Design review of a nanobody against the Doc toxin

The starting design was a 112-residue nanobody (VHH) modelled against a helical face of the death on curing protein, or Doc toxin, from Cyanophyceae. The target sequence may cover only one domain. All structures and binding effects described here were computed, and none was measured in a laboratory.

Target sequence: MSQVSWLESALSDIQRHIETLQKSAPDAVDEFAEVIIHAGNSLETFPKRYPVVRQNSVIRKMPVPFGKYGYCLYYVVSDDDVLILQVMHGRESSPY

Starting nanobody: EVQLVESGGGLVQAGGSLRLSCVASGIDFDFDNVAWYRQPPGNERDWVATIVDGLIFYADSVKGRFTVSRDNAKNTLYLQMNSLEPEDTATYYCWDLRRKIWGQGTLVTVSS

Structure prediction before any mutation:
Amino acid sequence: MSQVSWLESALSDIQRHIETLQKSAPDAVDEFAEVIIHAGNSLETFPKRYPVVRQNSVIRKMPVPFGKYGYCLYYVVSDDDVLILQVMHGRESSPY
Amino acid sequence: EVQLVESGGGLVQAGGSLRLSCVASGIDFDFDNVAWYRQPPGNERDWVATIVDGLIFYADSVKGRFTVSRDNAKNTLYLQMNSLEPEDTATYYCWDLRRKIWGQGTLVTVSS
């Protein structure tokens, strides 16, 4: 099983999305946090099951269904480590 | 049957501190997927903080002033509230994300 770590940038993204949800759908904040964290931590098994963002990139993109547009986790895999870099809303521009 | 009971609320002056407790009555409870909420008088319930699998997230309005902690040996979740402001006046609830259980609430009143 791979060790999953969350970069501070990914945690900051989650916090930013929570603050957005608190304004628009406050009852969904807990569920969002649970869904996102559980999705990222699930990468401890079979972490290469999601595709790289483009040929010759090491960055992988995991879609996470939530709400109308969903979210995407961007991460890398190195040996026994998974490093989650960013968490982006489906309507945001890809950082990669 | 699991019940959550909050305590530690009361009247405090602005700038003061309080520590709230949420105790689970039941066996084999953990605080891995829990949240604190608050409901100001006459207003909607506001999210305060959430713990998911050891990661902790805070509302911007309380970040740096409030701290969540756990004591699993005592089956207790804590909310340490520092630098309290009148706008922190609310009934505070703990919430179990998995079991969908609210506590009964504990009232915090911050006077100027």
């Amino acid at each position: 099983m791979s060790q999953v770590s969350w970069l501070e940038s990914a945690l900051s993204d989650i916090q930013r999305h929570i603050e957005t949800l608190q304004k628009s759908a406050p009852d969904a904040v807990d569920e969002f946090a649970e869904v996102i964290i559980h999705a990222g931590n699930s990468l401890e098994t079979f972490p290469k099951r999601y595709p790289v963002v483009r040929q010759n990139s090491v960055i992988r993109k995991m879609p996470v269904p939530f709400g109308k547009y969903g979210y995407c986790l961007y991460y890398v895999v190195s040996d026994d480590d998974v490093l989650i870099l960013q968490v982006m809303h489906g309507r945001e521009s890809s950082p990669y | 049957e699991v019940q959550l009971v909050e305590s530690g609320g009361g009247l405090v002056q602005a700038g003061g501190s309080l520590r709230l407790s949420c105790v689970a009555s039941g066996i084999d409870f953990d605080f891995d997927n829990v949240a604190w909420y608050r409901q100001p008088p006459g207003n909607e319930r506001d999210w305060v903080a959430t713990i998911v699998d050891g990661l902790i997230f805070y509302a911007d309005s309380v970040k740096g002033r409030f701290t969540v902690s756990r004591d699993n040996a005592k089956n207790t979740l804590y909310l340490q509230m520092n630098s309290l402001e009148p706008e922190d006046t609310a009934t505070y609830y703990c919430w179990d994300l998995r079991r969908k259980i609210w506590g009964q609430g504990t009232l915090v009143t911050v006077s100027s």

Residues are numbered sequentially along each chain, without an antibody scheme, and every change is to the binder. In CDR2, the binder's Val52, Leu55 and Phe57 covered a largely hydrophobic patch formed by the target's Trp6, Leu11, Ile14, Ile18, Ala33 and Ile37. Framework Trp47 lay against target Ile18, Gln22 and Val29. The binder's Tyr37 and Trp95 hydrogen-bonded to target Asp30, which binder Leu97 also touched. Each round was made on the baseline, the best design up to that point.

Round 1 tried Phe57→Tyr, and the modelled interface deteriorated sharply. The CDR2 phenylalanine had rested among target Leu11, Ile14, Ile18 and Ile37, whereas the variant could not be placed reliably. The added hydroxyl probably found no partner among these hydrocarbon side chains, making it costly to bury.

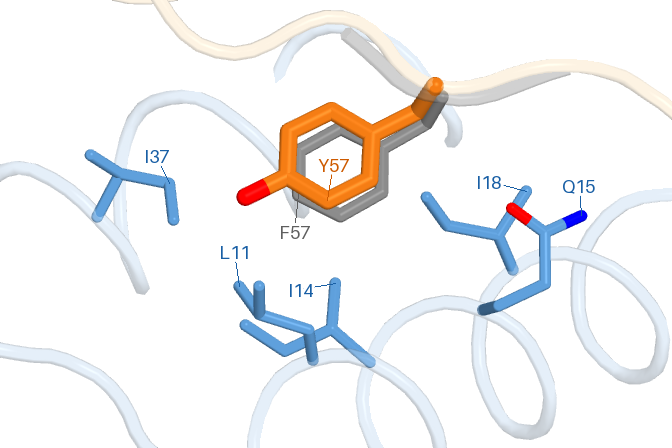
Phe57→Tyr overlaid on the earlier pose near target Leu11, Ile14, Ile18 and Ile37, with the old side chain gray, the new one orange and target residues blue. Here and below, any dashes link polar atoms that lie close in one sampled model; only those that persist from model to model count as bonds in the text.

With Leu55→Glu/Ala59→Leu in round 2, the modelled interface deteriorated severely. In CDR2, Leu55 had covered target Trp6, Leu11 and Ile37, while Ala59 only grazed target Gln15 and Gln22. No dependable binding position emerged. A carboxylate on that oily surface is a plausible cause, although the changes were not tested separately.

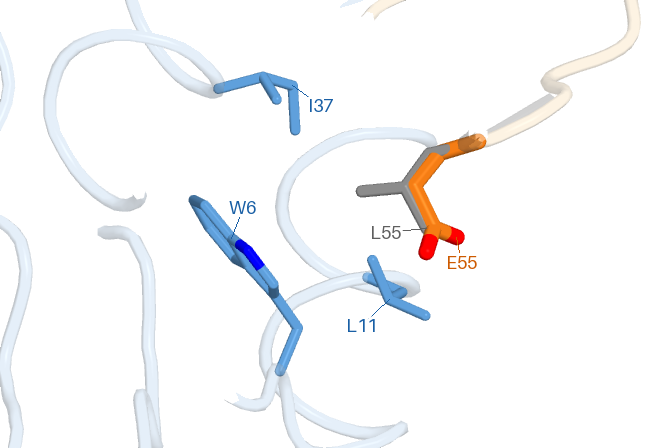
Leu55→Glu overlaid on the earlier pose, with target Trp6, Leu11 and Ile37.

Round 3 introduced Val34→Met, and the modelled interface improved. Neither side chain at this CDR1 position consistently reached the target. Elsewhere, binder Trp47 lost its backbone hydrogen bond with target Gln22, and binder Phe57 lost touch with target Leu11. The contacts do not explain the gain, which may reflect packing within the nanobody. Met34 joined the baseline.

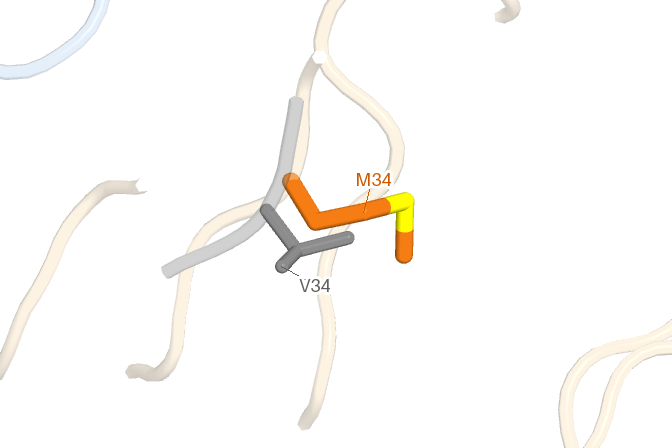
Val34→Met, with no target residue near enough to be drawn.

The modelled interface deteriorated under round 4's Leu55→Ile/Phe57→Tyr. The nanobody left the hydrophobic patch for a different pose, with Ile55 against target Tyr96. Binder Tyr57 hydrogen-bonded to that tyrosine and touched target Leu7, Ser9 and Leu85. The move fits the idea that the original site accommodates the hydroxyl poorly, though isoleucine's different branching may have contributed.

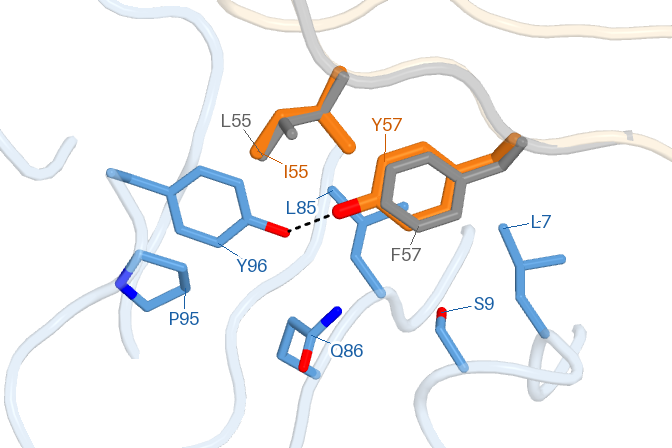
Phe57→Tyr and Leu55→Ile, with the old binder overlaid on the new pose near target Leu7, Ser9, Leu85 and Tyr96.

Round 5 paired Asn33→Ser/Ala59→Met, and the modelled interface improved. In CDR1, Asn33 had hydrogen-bonded to target His38, while the shorter serine merely brushed target Glu34 and His38. Met59, like the alanine before it, hardly reached target Gln22. Binder Asp53 gained contact with target Ile37, so a small settling of CDR2 may have helped. Neither change could be credited alone, and both were carried forward.

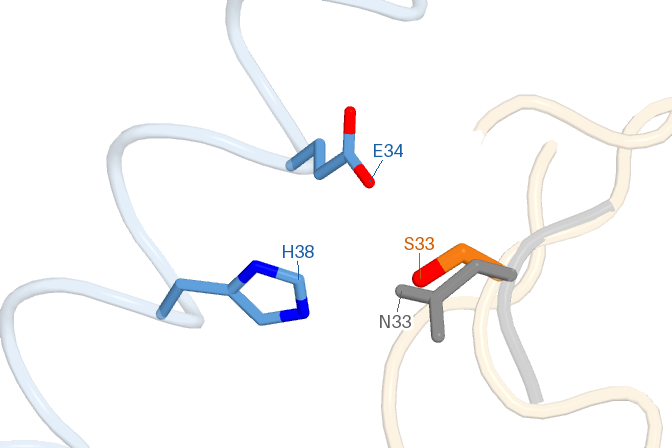
Asn33→Ser beside target Glu34 and His38.

Arg98→Tyr, in round 6, made the modelled interface deteriorate greatly. This CDR3 arginine had only skimmed target Glu34, and tyrosine made no lasting contact, although binder Val52 gained one with target His38. Direct contacts explain little here. The positive charge may have helped at a distance, near an acidic part of the target.

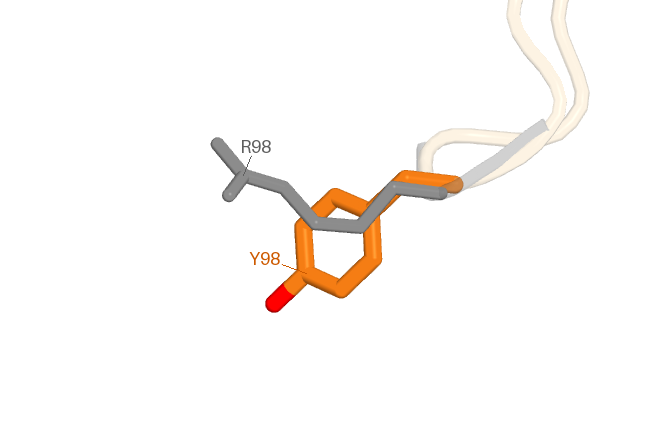
Arg98→Tyr, with no target residue within drawing range.

Round 7 tested Arg98→Gln, and the modelled interface deteriorated steeply. The arginine's light touch on target Glu34 gave way to a complex with no trustworthy arrangement. Glutamine is polar and flexible but uncharged, so polarity alone seemed insufficient. Arginine's charge, or a role in shaping the loop, could account for both this result and the tyrosine's.

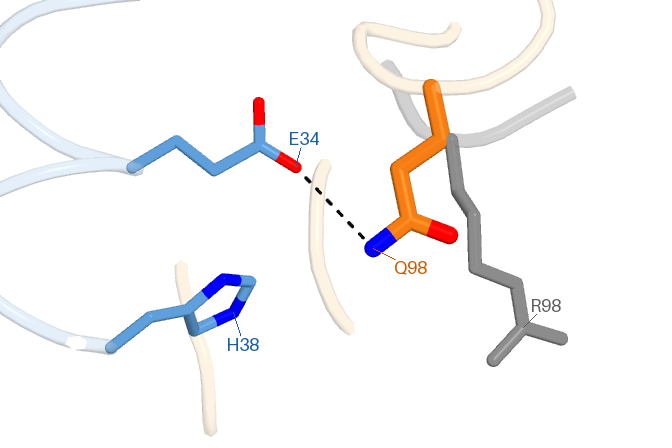
Arg98→Gln with target Glu34 and His38.

After Thr50→Ser/Leu97→Arg in round 8, the modelled interface improved. In CDR2, Thr50 had just grazed target Asp30 and Ala33, whereas serine hydrogen-bonded to that aspartate. In CDR3, Arg97 kept leucine's contacts with target Asp30 and Glu34 and added a salt bridge to the former. A hydroxyl and a cation suit a carboxylate, and together they apparently outweighed losing the hydrogen bond from binder Tyr37 to target Asp30 and the salt bridge from binder Lys63 to target Glu19. Both changes entered the baseline.

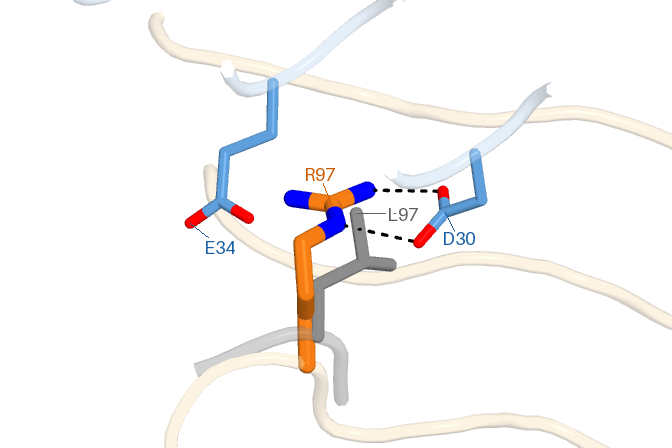
Leu97→Arg beside target Asp30 and Glu34.

In round 9, Ser50→Met caused the modelled interface to deteriorate heavily. Methionine gave up the hydrogen bond to target Asp30 and only brushed target Val29, Asp30 and Ala33. Binder Trp47 and Trp95 gained hydrogen bonds to target Gln22 and Asp30 respectively, but binder Asp53 lost its bond to target Asn41. The position seemed to suit a small polar side chain better than a long nonpolar one.

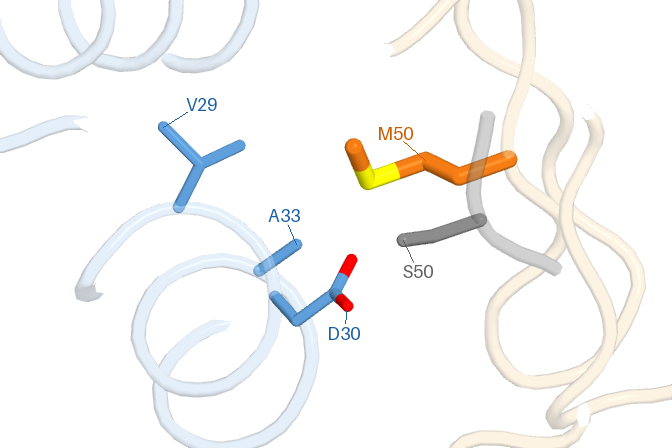
Ser50→Met with target Val29, Asp30 and Ala33.

Round 10 combined Ser50→Arg/Leu55→Tyr, and the modelled interface deteriorated markedly. Arg50 formed a salt bridge with target Asp30 and hydrogen-bonded to its backbone, while Tyr55 kept leucine's partners. However, binder Arg97 switched its salt bridge from target Asp30 to Glu34, and binder Trp47 and Val52 lost contact with target Gln22 and Glu34 respectively. The arginines may have competed for the aspartate, or either bulkier residue may have crowded the fit.

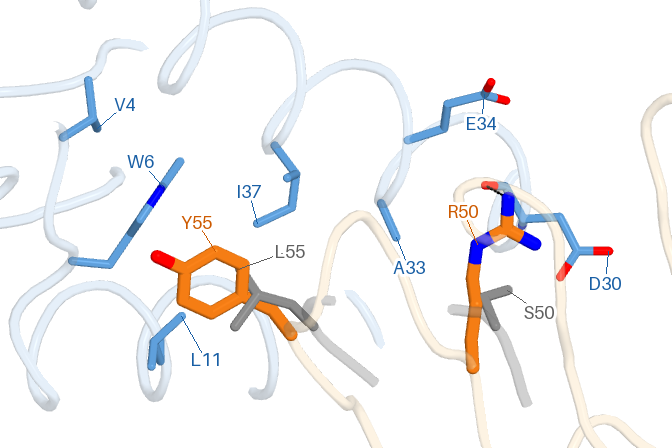
Leu55→Tyr and Ser50→Arg with target Trp6, Leu11, Asp30, Glu34 and Ile37.

A large deterioration of the modelled interface followed Met59→Leu/Arg97→Tyr in round 11. The nanobody adopted another pose, in which Leu59 had no regular partner and Tyr97 only grazed target Leu83. Losing the salt bridge to target Asp30 may have loosened the original placement. Leucine at binder position 97 had held that placement without one, however, so the ring's bulk or Leu59 could also matter.

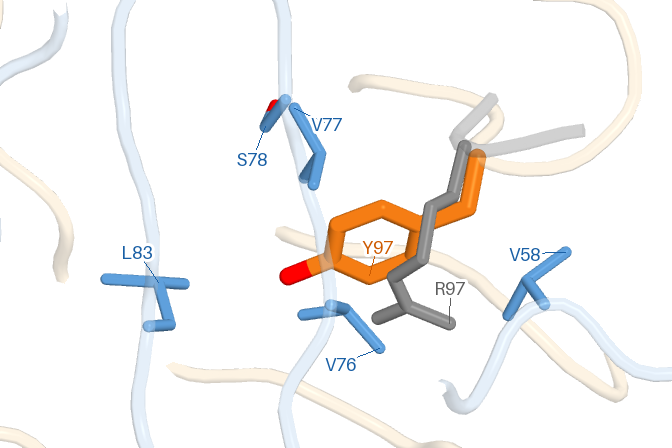
Arg97→Tyr, with the old binder overlaid on the new pose near target Val58, Val76, Val77, Ser78 and Leu83.

Round 12 brought Ser33→Asp/Phe57→Leu, and the modelled interface deteriorated substantially. Leu57 still touched target Ile14 and Ile37 but traded target Ile18 for Gln15. Binder Asp33 brushed target His38, where serine had brushed target Glu34. Leucine probably filled the hydrophobic patch less completely than the ring, and the new negative charge may have been unwelcome near the glutamate.

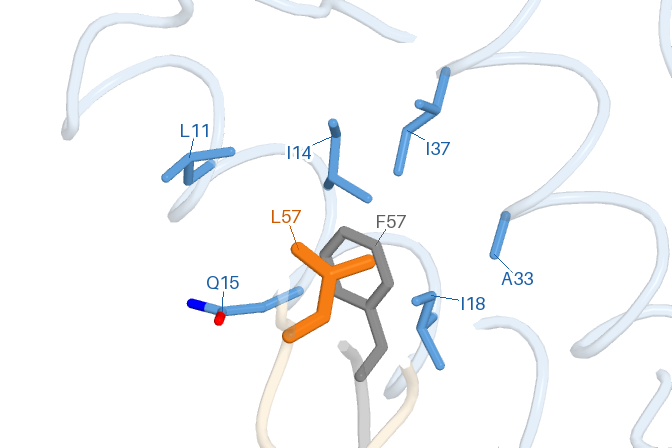
Phe57→Leu among target Leu11, Ile14, Gln15, Ile18, Ala33 and Ile37.

With Ser50→Thr/Arg98→Glu in round 13, the modelled interface deteriorated. Threonine preserved the hydrogen bond to target Asp30, and binder Arg97 gained a salt bridge to target Glu34. Binder Glu98, however, put a negative charge near that same glutamate, where Arg98 had made no persistent contact in this baseline. Repulsion is a reasonable suspect, but the loss was smaller than with the neutral replacements on an earlier baseline, so charge is probably only part of the explanation.

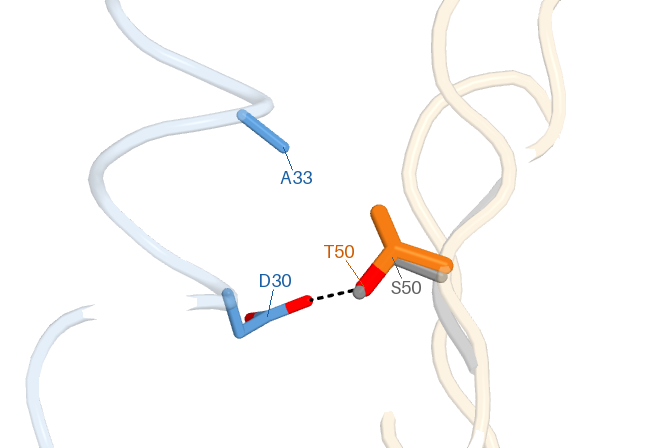
Ser50→Thr beside target Asp30 and Ala33.

Round 14's reversion, Ser33→Asn, left the modelled interface essentially unchanged. Asparagine skimmed target His38 instead of Glu34. Binder Asp53 lost its hydrogen bond to that histidine, while binder Lys63 gained contact with target Gln15. Either small neutral residue appeared acceptable in this setting, and the baseline kept serine.

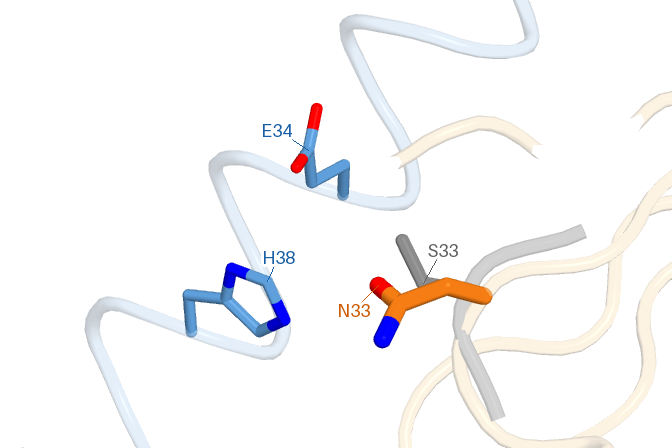
Ser33→Asn with target Glu34 and His38.

The modelled interface deteriorated badly with Phe57→Asn/Tyr58→Phe in round 15. Asn57 kept contact with target Ile18 but lost target Ile14 and Ile37. Phe58 retained tyrosine's hydrogen bond with target Gln15, as expected for a backbone interaction. Binder Val52, Asp53 and Arg97 also shed contacts. A small amide on the hydrophobic patch seems the likelier cause, though it was not isolated.

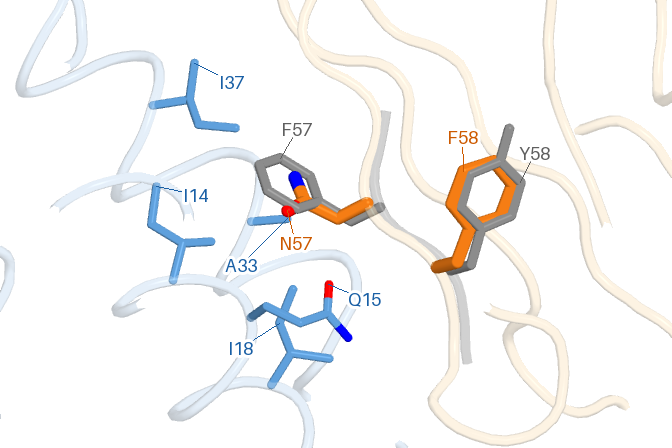
Phe57→Asn and Tyr58→Phe with target Ile14, Gln15, Ile18, Ala33 and Ile37.

Round 16 tried Ala35→Ile/Tyr58→Arg, and the modelled interface deteriorated sharply. Arg58 kept the backbone hydrogen bond with target Gln15. In CDR1, Ile35 pressed against target Asp30, which alanine had scarcely reached. That aspartate lost its hydrogen bond from binder Ser50 and its salt bridge with binder Arg97, which bonded to its backbone instead. The added nonpolar bulk may have displaced better partners for the carboxylate.

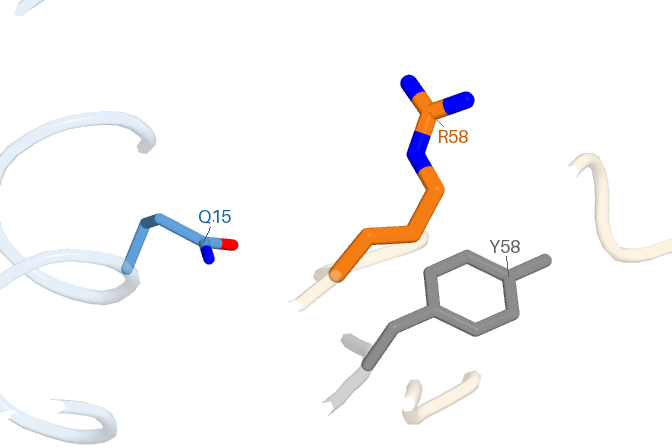
Tyr58→Arg beside target Gln15.

Ala35→Tyr/Tyr58→Ile, in round 17, produced a severe deterioration of the modelled interface. Ile58 preserved the backbone bond with target Gln15, and Tyr35 lay against target Asp30 and hydrogen-bonded to its backbone. Binder Ser33 gained a bond to target Glu34, but binder Ser50 again lost the aspartate, and binder Val52 left target Ala33. Crowding fits both replacements of Ala35, although each came with the loss of Tyr58.

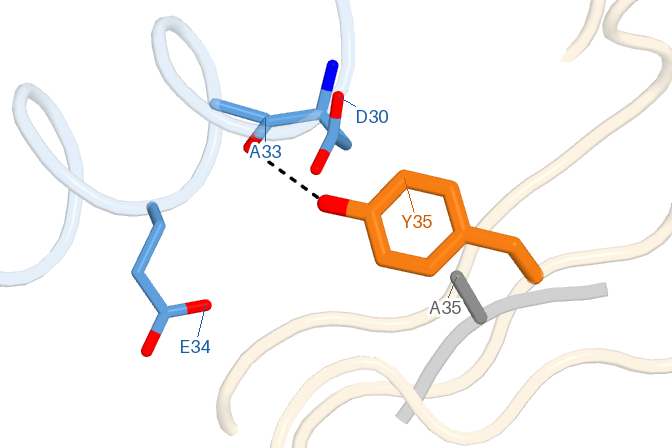
Ala35→Tyr with target Asp30, Ala33 and Glu34.

In round 18, Val52→Trp/Trp95→Lys led the modelled interface to deteriorate greatly. Val52 had nestled against target Ala33, Glu34 and Ile37, while Trp95 in CDR3 only brushed target Asp30. The variant had no reliable binding position to inspect. An indole may be too large for valine's place, and removing Trp95 may have disturbed the nanobody's own packing.

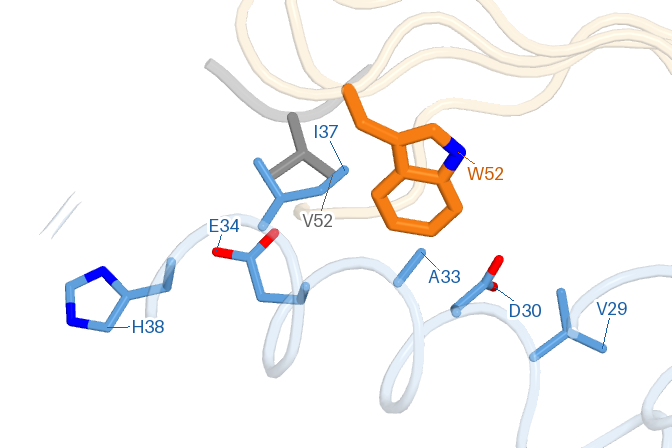
Val52→Trp with target Val29, Asp30, Ala33, Glu34, Ile37 and His38.

Round 19 tested Asp53→Gln/Met59→Ser, and the modelled interface stayed about level. Gln53 kept aspartate's hydrogen bonds to target His38 and Asn41 while resting against the histidine instead of target Ile37. Ser59 hydrogen-bonded to target Gln22, which methionine had only grazed. These CDR2 positions seemed tolerant of neutral polar groups, but the pair offered no predicted gain and was not kept.

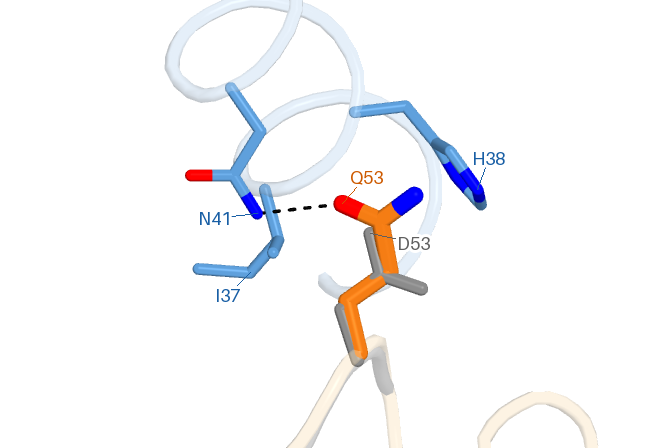
Asp53→Gln with target Ile37, His38 and Asn41.

The best design overall was the baseline from round 8, carrying Asn33→Ser/Val34→Met/Thr50→Ser/Ala59→Met/Leu97→Arg. Its modelled interface was greatly improved over the start and was predicted with confidence.

Final nanobody: EVQLVESGGGLVQAGGSLRLSCVASGIDFDFDSMAWYRQPPGNERDWVASIVDGLIFYMDSVKGRFTVSRDNAKNTLYLQMNSLEPEDTATYYCWDRRRKIWGQGTLVTVSS

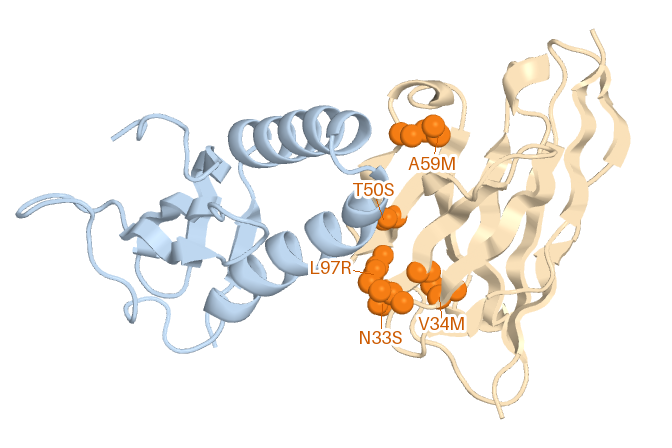
The final complex, with the target pale blue, the binder pale orange and side chains that differ from the start shown as orange spheres.

The predictions favor a binder that covers this target's hydrophobic patch with closely fitting nonpolar side chains. That means binder Phe57 on target Ile14, Ile18 and Ile37, binder Leu55 on target Trp6, Leu11 and Ile37, and the compact binder Val52 against target Ala33, Glu34 and Ile37. Binder Trp47, never varied, extends the cover to target Gln22, Val29 and Asp30. Every variant that altered binder position 52, 55 or 57 fared worse, and even a hydroxyl added to the phenylalanine was enough.

Around target Asp30 and Glu34, the predictions favor a small hydroxyl side chain at binder position 50 together with Arg97, and they favor keeping Arg98 despite its minimal contact. At the rim, they support a hydrogen-bonding side chain at binder position 53 for target His38 and Asn41, with some freedom at binder positions 33 and 59. They also support Met34, for reasons the contacts leave open. Keeping binder Ala35 and Tyr58 is the cautious choice, since their effects were never separated. The things to avoid are polar groups on the hydrophobic patch, negative charge near target Glu34, and bulk that crowds the partners of target Asp30, even when it brings a new hydrogen bond or salt bridge.